The target was a DUF5082 domain-containing protein from Peribacillus asahii, possibly a single domain of the full protein. Its binding site ran along helices, with a hydrophobic stretch bordered by polar and charged side chains.

Target sequence: MGEVLNVVFDSSLSSLYSKLAKKQDELRRLQEIIPELEQLYNDFAINALACLEPSLAADAWKGDIASDFDEFRNREVYDSYKQILDEQFPQLFLIIQSKIESLLEEIQALHKAIAAAEAAAREEKEAKALQGK

The first baseline was a 63-residue minibinder with two helices joined by a loop: MEKDEDFKAFTEFQKSLKKLLKITEKENPFGPVGDQKIVKQVKKFLDLLEEILELLEEEIEEE

The predicted pose of the binder on its target:
């Protein structure tokens, strides 16, 4: 009573399994990146506050804080920070979320394609078995 | 193509992060503790962007 189960590897079905595993790994990697990006966004926002609040409480001579050299340096650093915080982070979040949604749709389509290919393989095997009898 | 715009957005962000890194390391605008934090954060984000770009490139190759 031992039947040797023949494992038939269809090259097209094997290709679908490989593609599914790749897309699932891409989805997992992107989903793991999201909390890291959120943490970086929050950290950058906190550092921007530090950049905007020089030690104003340190002295009564606040006029020296607004010197031309300090304003020039703060402007270049501050502008770089604002571009990153206000424009580029939000754009990256939207792109990543759109990619995640696209991967979910591709994974669903791959599951359907695999199910169809497996059903077709079973029907062909059953049809051949009937012919041999 | 939407993928070309996405790729451009990530590479422009890499350029912005590298610029900020250069300013921070050269000019020391935040003091020793602040600069160290910024450099660490920027390097971590550059690593993440490289991983994202690899994922985007893999999708392009499938087409």

All structures and binding effects described here were computed, and none was measured. Each variant was built on the baseline, the best design up to that point, and compared with it. Substitutions always refer to the binder.

E58R, in the second helix, was predicted to be harmless. The glutamate had sat near the like charge of target E26, while the arginine found no lasting partner. Removing that apparent repulsion brought no benefit, and E58 stayed.

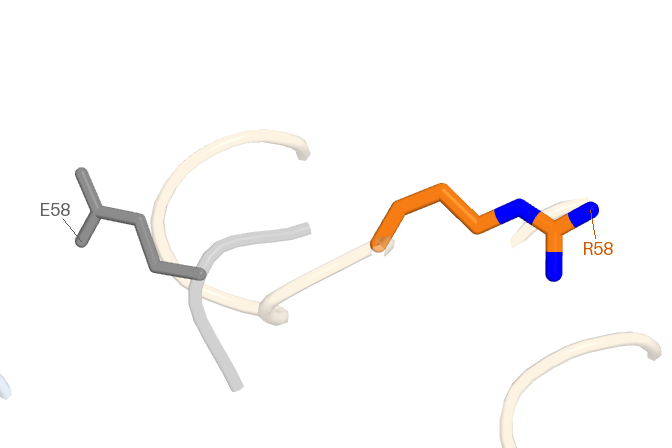
E58R, with no target residue near enough to draw; close-ups show old side chains in gray, new ones in orange and target residues in blue. In every panel, a dashed line is a polar contact in that particular model; the description keeps to bonds found in a majority of the models.

Together, L55V and E62N were predicted to be helpful. The smaller valine kept the leucine's contacts with target E26, R29 and L30. Asparagine gave up salt bridges to target K22 and K23, but still touched K22 and no longer placed a negative charge beside E26. Binder E59 also gained a backbone hydrogen bond with target E26. A closer fit or less repulsion could explain the gain, and both substitutions entered the baseline.

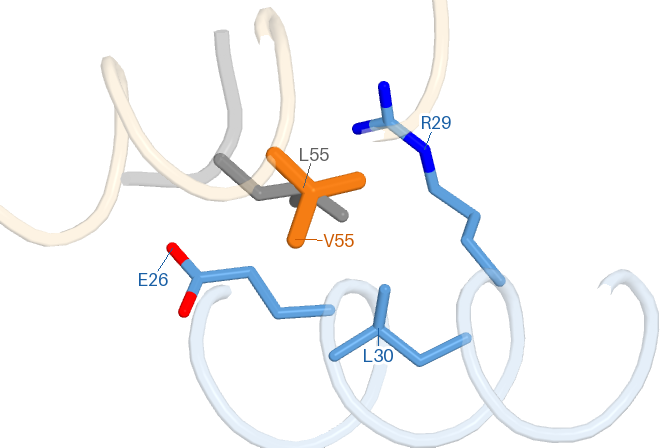
L55V beside target E26, R29 and L30.

The next variant, L20M with V55L, was predicted to be harmful. Methionine, in the first helix, kept contact with target F44 and Y81 and added S80. The restored leucine at 55 lost target E26, and binder E54 lost its salt bridge to target R29. This hinted that valine fitted better, although methionine may have shared the blame.

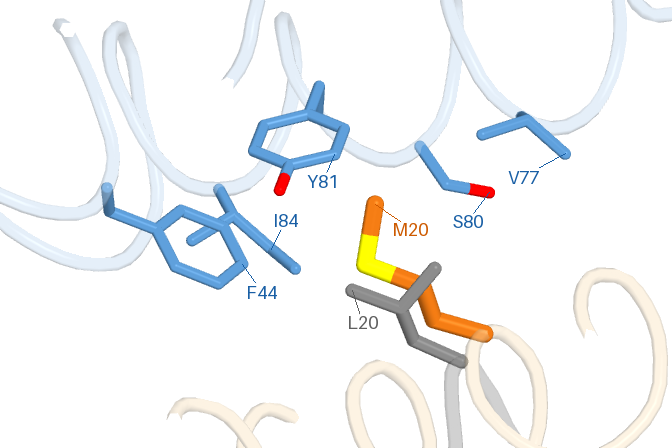
L20M among target F44, V77, S80, Y81 and I84.

Combining D6V with V55R was predicted to be very harmful. Binder D6 had rested against target I95, and V55 against E26, R29 and L30, but the variant could not be placed reliably on the target. A long, positive side chain beside target R29 was a plausible cause, though the pair was not separated.

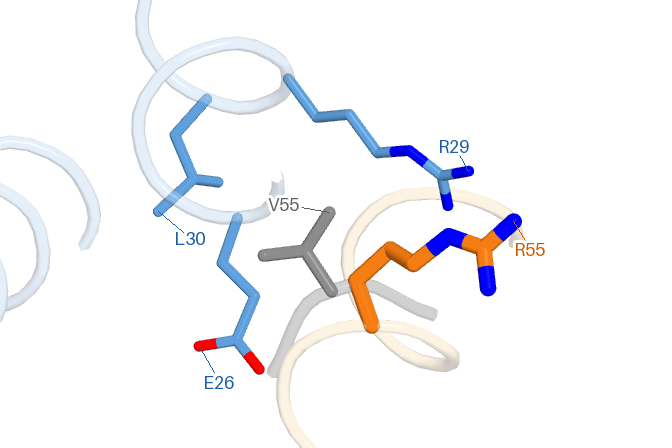
V55R with target E26, R29 and L30.

On its own, L20I was predicted to be harmless. Isoleucine kept target Y81 and exchanged F44 for S80, suggesting some latitude in the shape of the hydrophobic residue here. The baseline kept leucine.

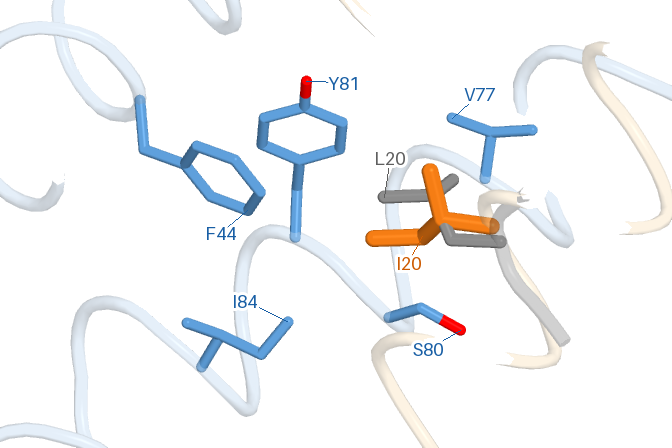
L20I near target F44, V77, S80, Y81 and I84.

F13V and S16W, both in the first helix, were jointly predicted to be harmful. Phenylalanine had reached target I84, Q88, F89 and L92, whereas valine retained only Q88 and L92. Tryptophan lay against target S80 and Q83, abandoning the serine's contact with I84 and its hydrogen bond to Q88. The added bulk at 16 apparently did not make up for these losses.

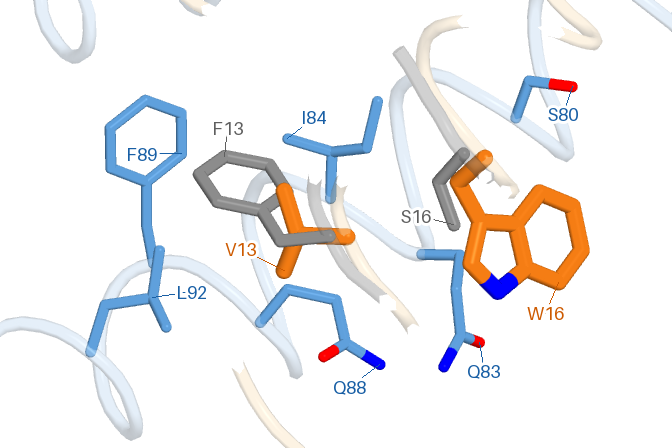
F13V and S16W with target S80, Q83, I84, Q88, F89 and L92.

Adding a hydroxyl through F45Y was predicted to be harmful. The ring, on the second helix, still met target L37, L40, F44 and F89, and gained hydrogen bonds to the backbone of L40 and Y41. Farther away, binder E59 lost a salt bridge to target K23. The contacts offered no clear explanation, but burying a polar group among hydrophobic residues may have cost more than the new bonds returned.

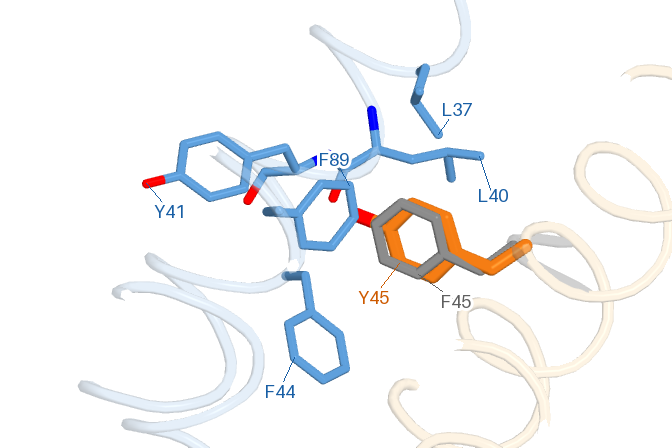
F45Y amid target L37, L40, Y41, F44 and F89.

The same chemical change at another position, F13Y, was predicted to be helpful. Tyrosine left target I84 and F89, kept Q88 and L92, and gained Q91, hydrogen bonding to that residue and to the backbone of L92. Binder F45 and L49 also picked up target L92. This more polar edge of the hydrophobic patch seemed to suit a ring with a hydroxyl, and Y13 joined the baseline.

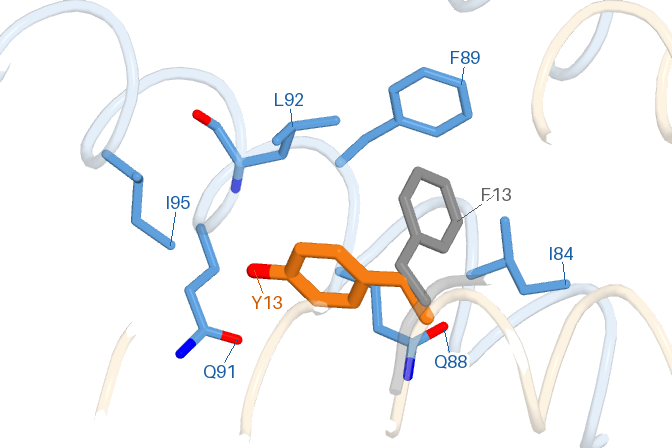
F13Y alongside target I84, Q88, F89, Q91, L92 and I95.

A variant carrying E27L and F45I was predicted to be highly harmful. Binder E27 had touched target R73, and F45 had spanned L37, L40, F44, F89 and L92. After the substitutions, no dependable binding arrangement emerged. Losing the central aromatic ring seemed the likelier cause, but the loss of a negative charge near R73 could have contributed.

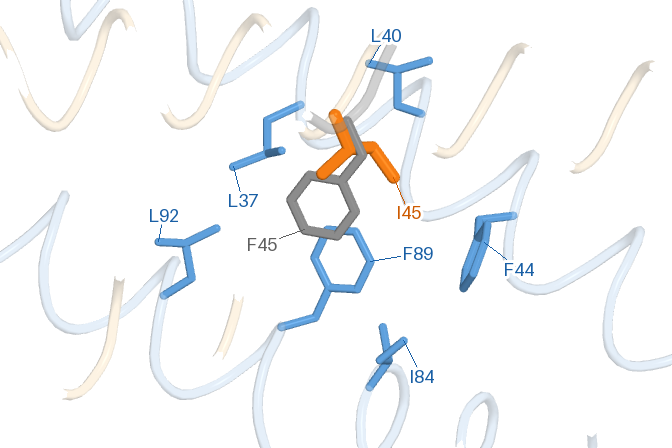
F45I with target L37, L40, F44, I84, F89 and L92.

V55Y paired with E58Q was predicted to be severely harmful. Valine had fitted against target E26, R29 and L30, and binder E58 by then formed a salt bridge to R29, despite lying near E26. The variant's position on the target was too uncertain to assign contacts. Crowding by tyrosine would fit the other results at 55, though glutamine also removed the charge needed for that bridge.

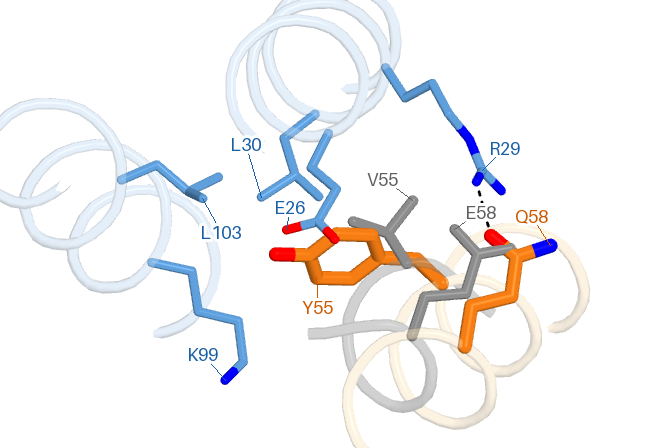
V55Y and E58Q near target E26, R29, L30, K99 and L103.

For K19R, the predicted effect was harmless. The binder's lysine had only grazed target E76, and arginine formed a hydrogen bond to S80. That peripheral bond, probably exposed to water, made no evident difference, so lysine remained.

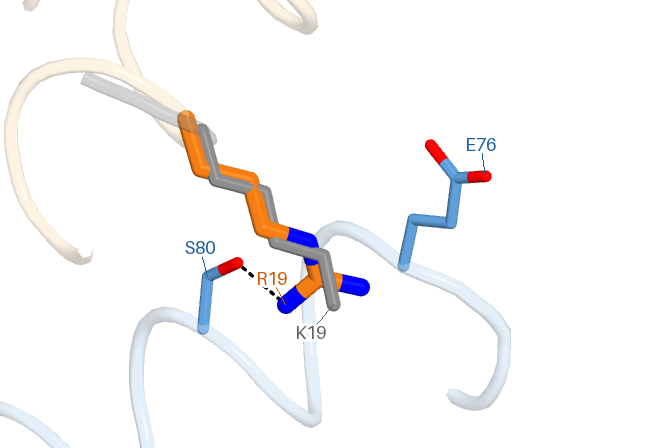
K19R next to target E76 and S80.

Y13I with L49D was predicted to be strongly harmful. Isoleucine touched target Q88, F89 and L92 but could not make the tyrosine's hydrogen bonds. Aspartate scarcely reached target L92, which the leucine had covered. Both the missing hydroxyl and a charge beside hydrophobic surface were plausible penalties.

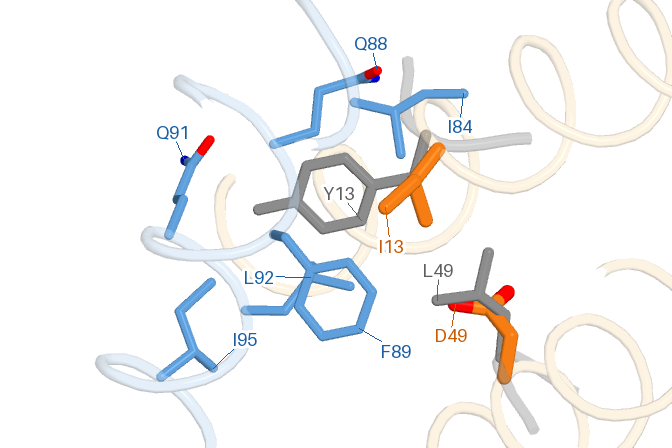
Y13I and L49D with target I84, Q88, F89, Q91, L92 and I95.

When L20N was combined with E59A, the result was predicted to be very harmful. Leucine had lain against target Y81 and I84, while asparagine merely brushed S80. Alanine replaced salt bridges to target K23 and K99 with a backbone hydrogen bond to K23, and removed a negative charge near E106. The binder shifted, and its Y13 lost the hydrogen bond to target Q91. A polar residue at 20 may have loosened the first helix's hold.

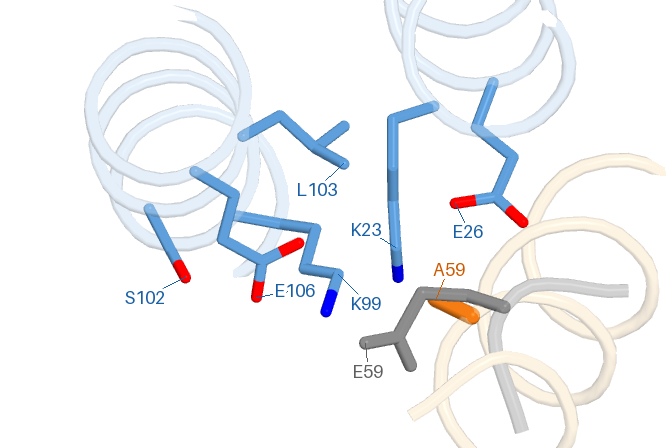
E59A among target K23, E26, K99, S102, L103 and E106.

Q41L together with E59A was predicted to be helpful. Leucine met the same target residues as glutamine, L40, D43 and F44, presumably offering a better hydrophobic match to L40 and F44. Alanine again traded the salt bridges for a backbone hydrogen bond to target K23. Neither substitution could be credited alone, but the presence of E59A here pointed to L20N as the main liability in the preceding variant. Both Q41L and E59A were carried into the baseline.

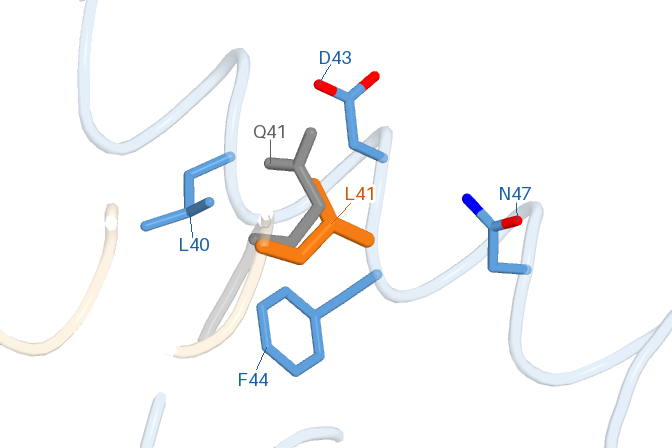
Q41L beside target L40, D43, F44 and N47.

D6E and E51D were predicted to be harmless as a pair. The longer side chain at 6 still touched target I95. The shorter one at 51 withdrew from the like charge of target E36 but nearly lost I33, effects that may have offset each other. Neither was retained.

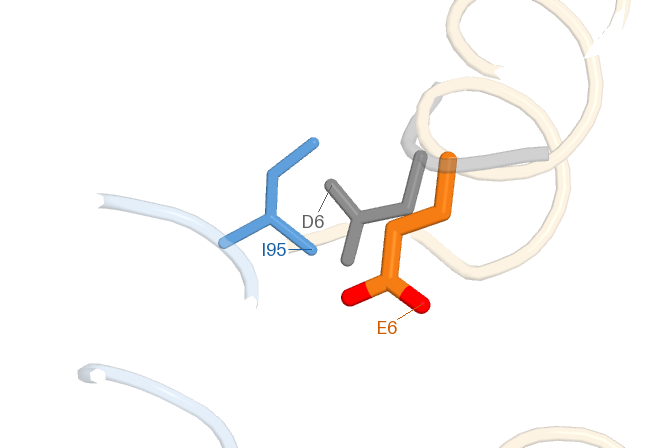
D6E with target I95.

V33K, in the second helix, was predicted to be harmless. Neither valine nor lysine made sustained contact with the target, which probably explained the indifference, and the baseline was unchanged.

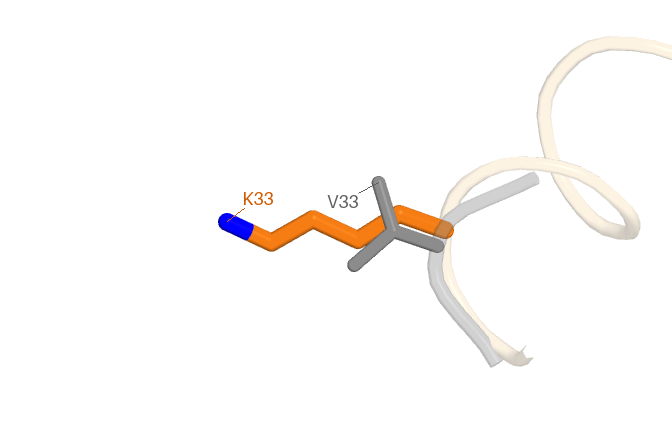
V33K, with no target residue within drawing range.

The best design overall carried F13Y, Q41L, L55V, E59A and E62N. It was predicted to be a large improvement on the starting binder, and its interface was modelled with confidence.

Final sequence: MEKDEDFKAFTEYQKSLKKLLKITEKENPFGPVGDQKIVKLVKKFLDLLEEILEVLEEAIENE

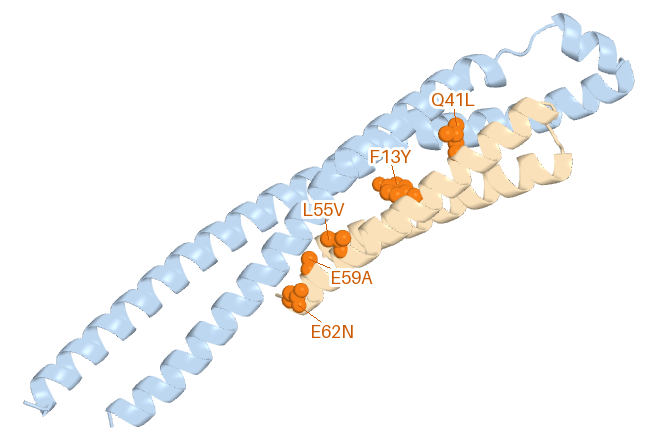
The final complex, with the target in pale blue, the binder in pale orange and side chains that differ from the start as orange spheres.

For this target, the predictions favored hydrophobic coverage of its L40, F44, Y81, I84, F89 and L92. On the binder, that meant phenylalanine at 45, leucine or isoleucine at 20, and leucine at 41 and 49, although the evidence for those last two came from paired substitutions. Position 13 did best with tyrosine, which hydrogen bonded to target Q91 and the L92 backbone, while the retained S16 bonded to target Q88. Near the target's charged K22, K23, E26 and R29, the favored combination was a compact valine at 55 with uncharged alanine at 59 and asparagine at 62.

The predictions argued against tyrosine at binder position 45 and, less directly, against losing the ring at 13 or 45, placing polar or charged residues at 20 or 49, and adding bulk at 16 or 55. The substitutions at 6, 19, 33, 51 and 58 offered no predicted gain, and extra hydrogen bonds or salt bridges were not in themselves a reliable guide to a better design.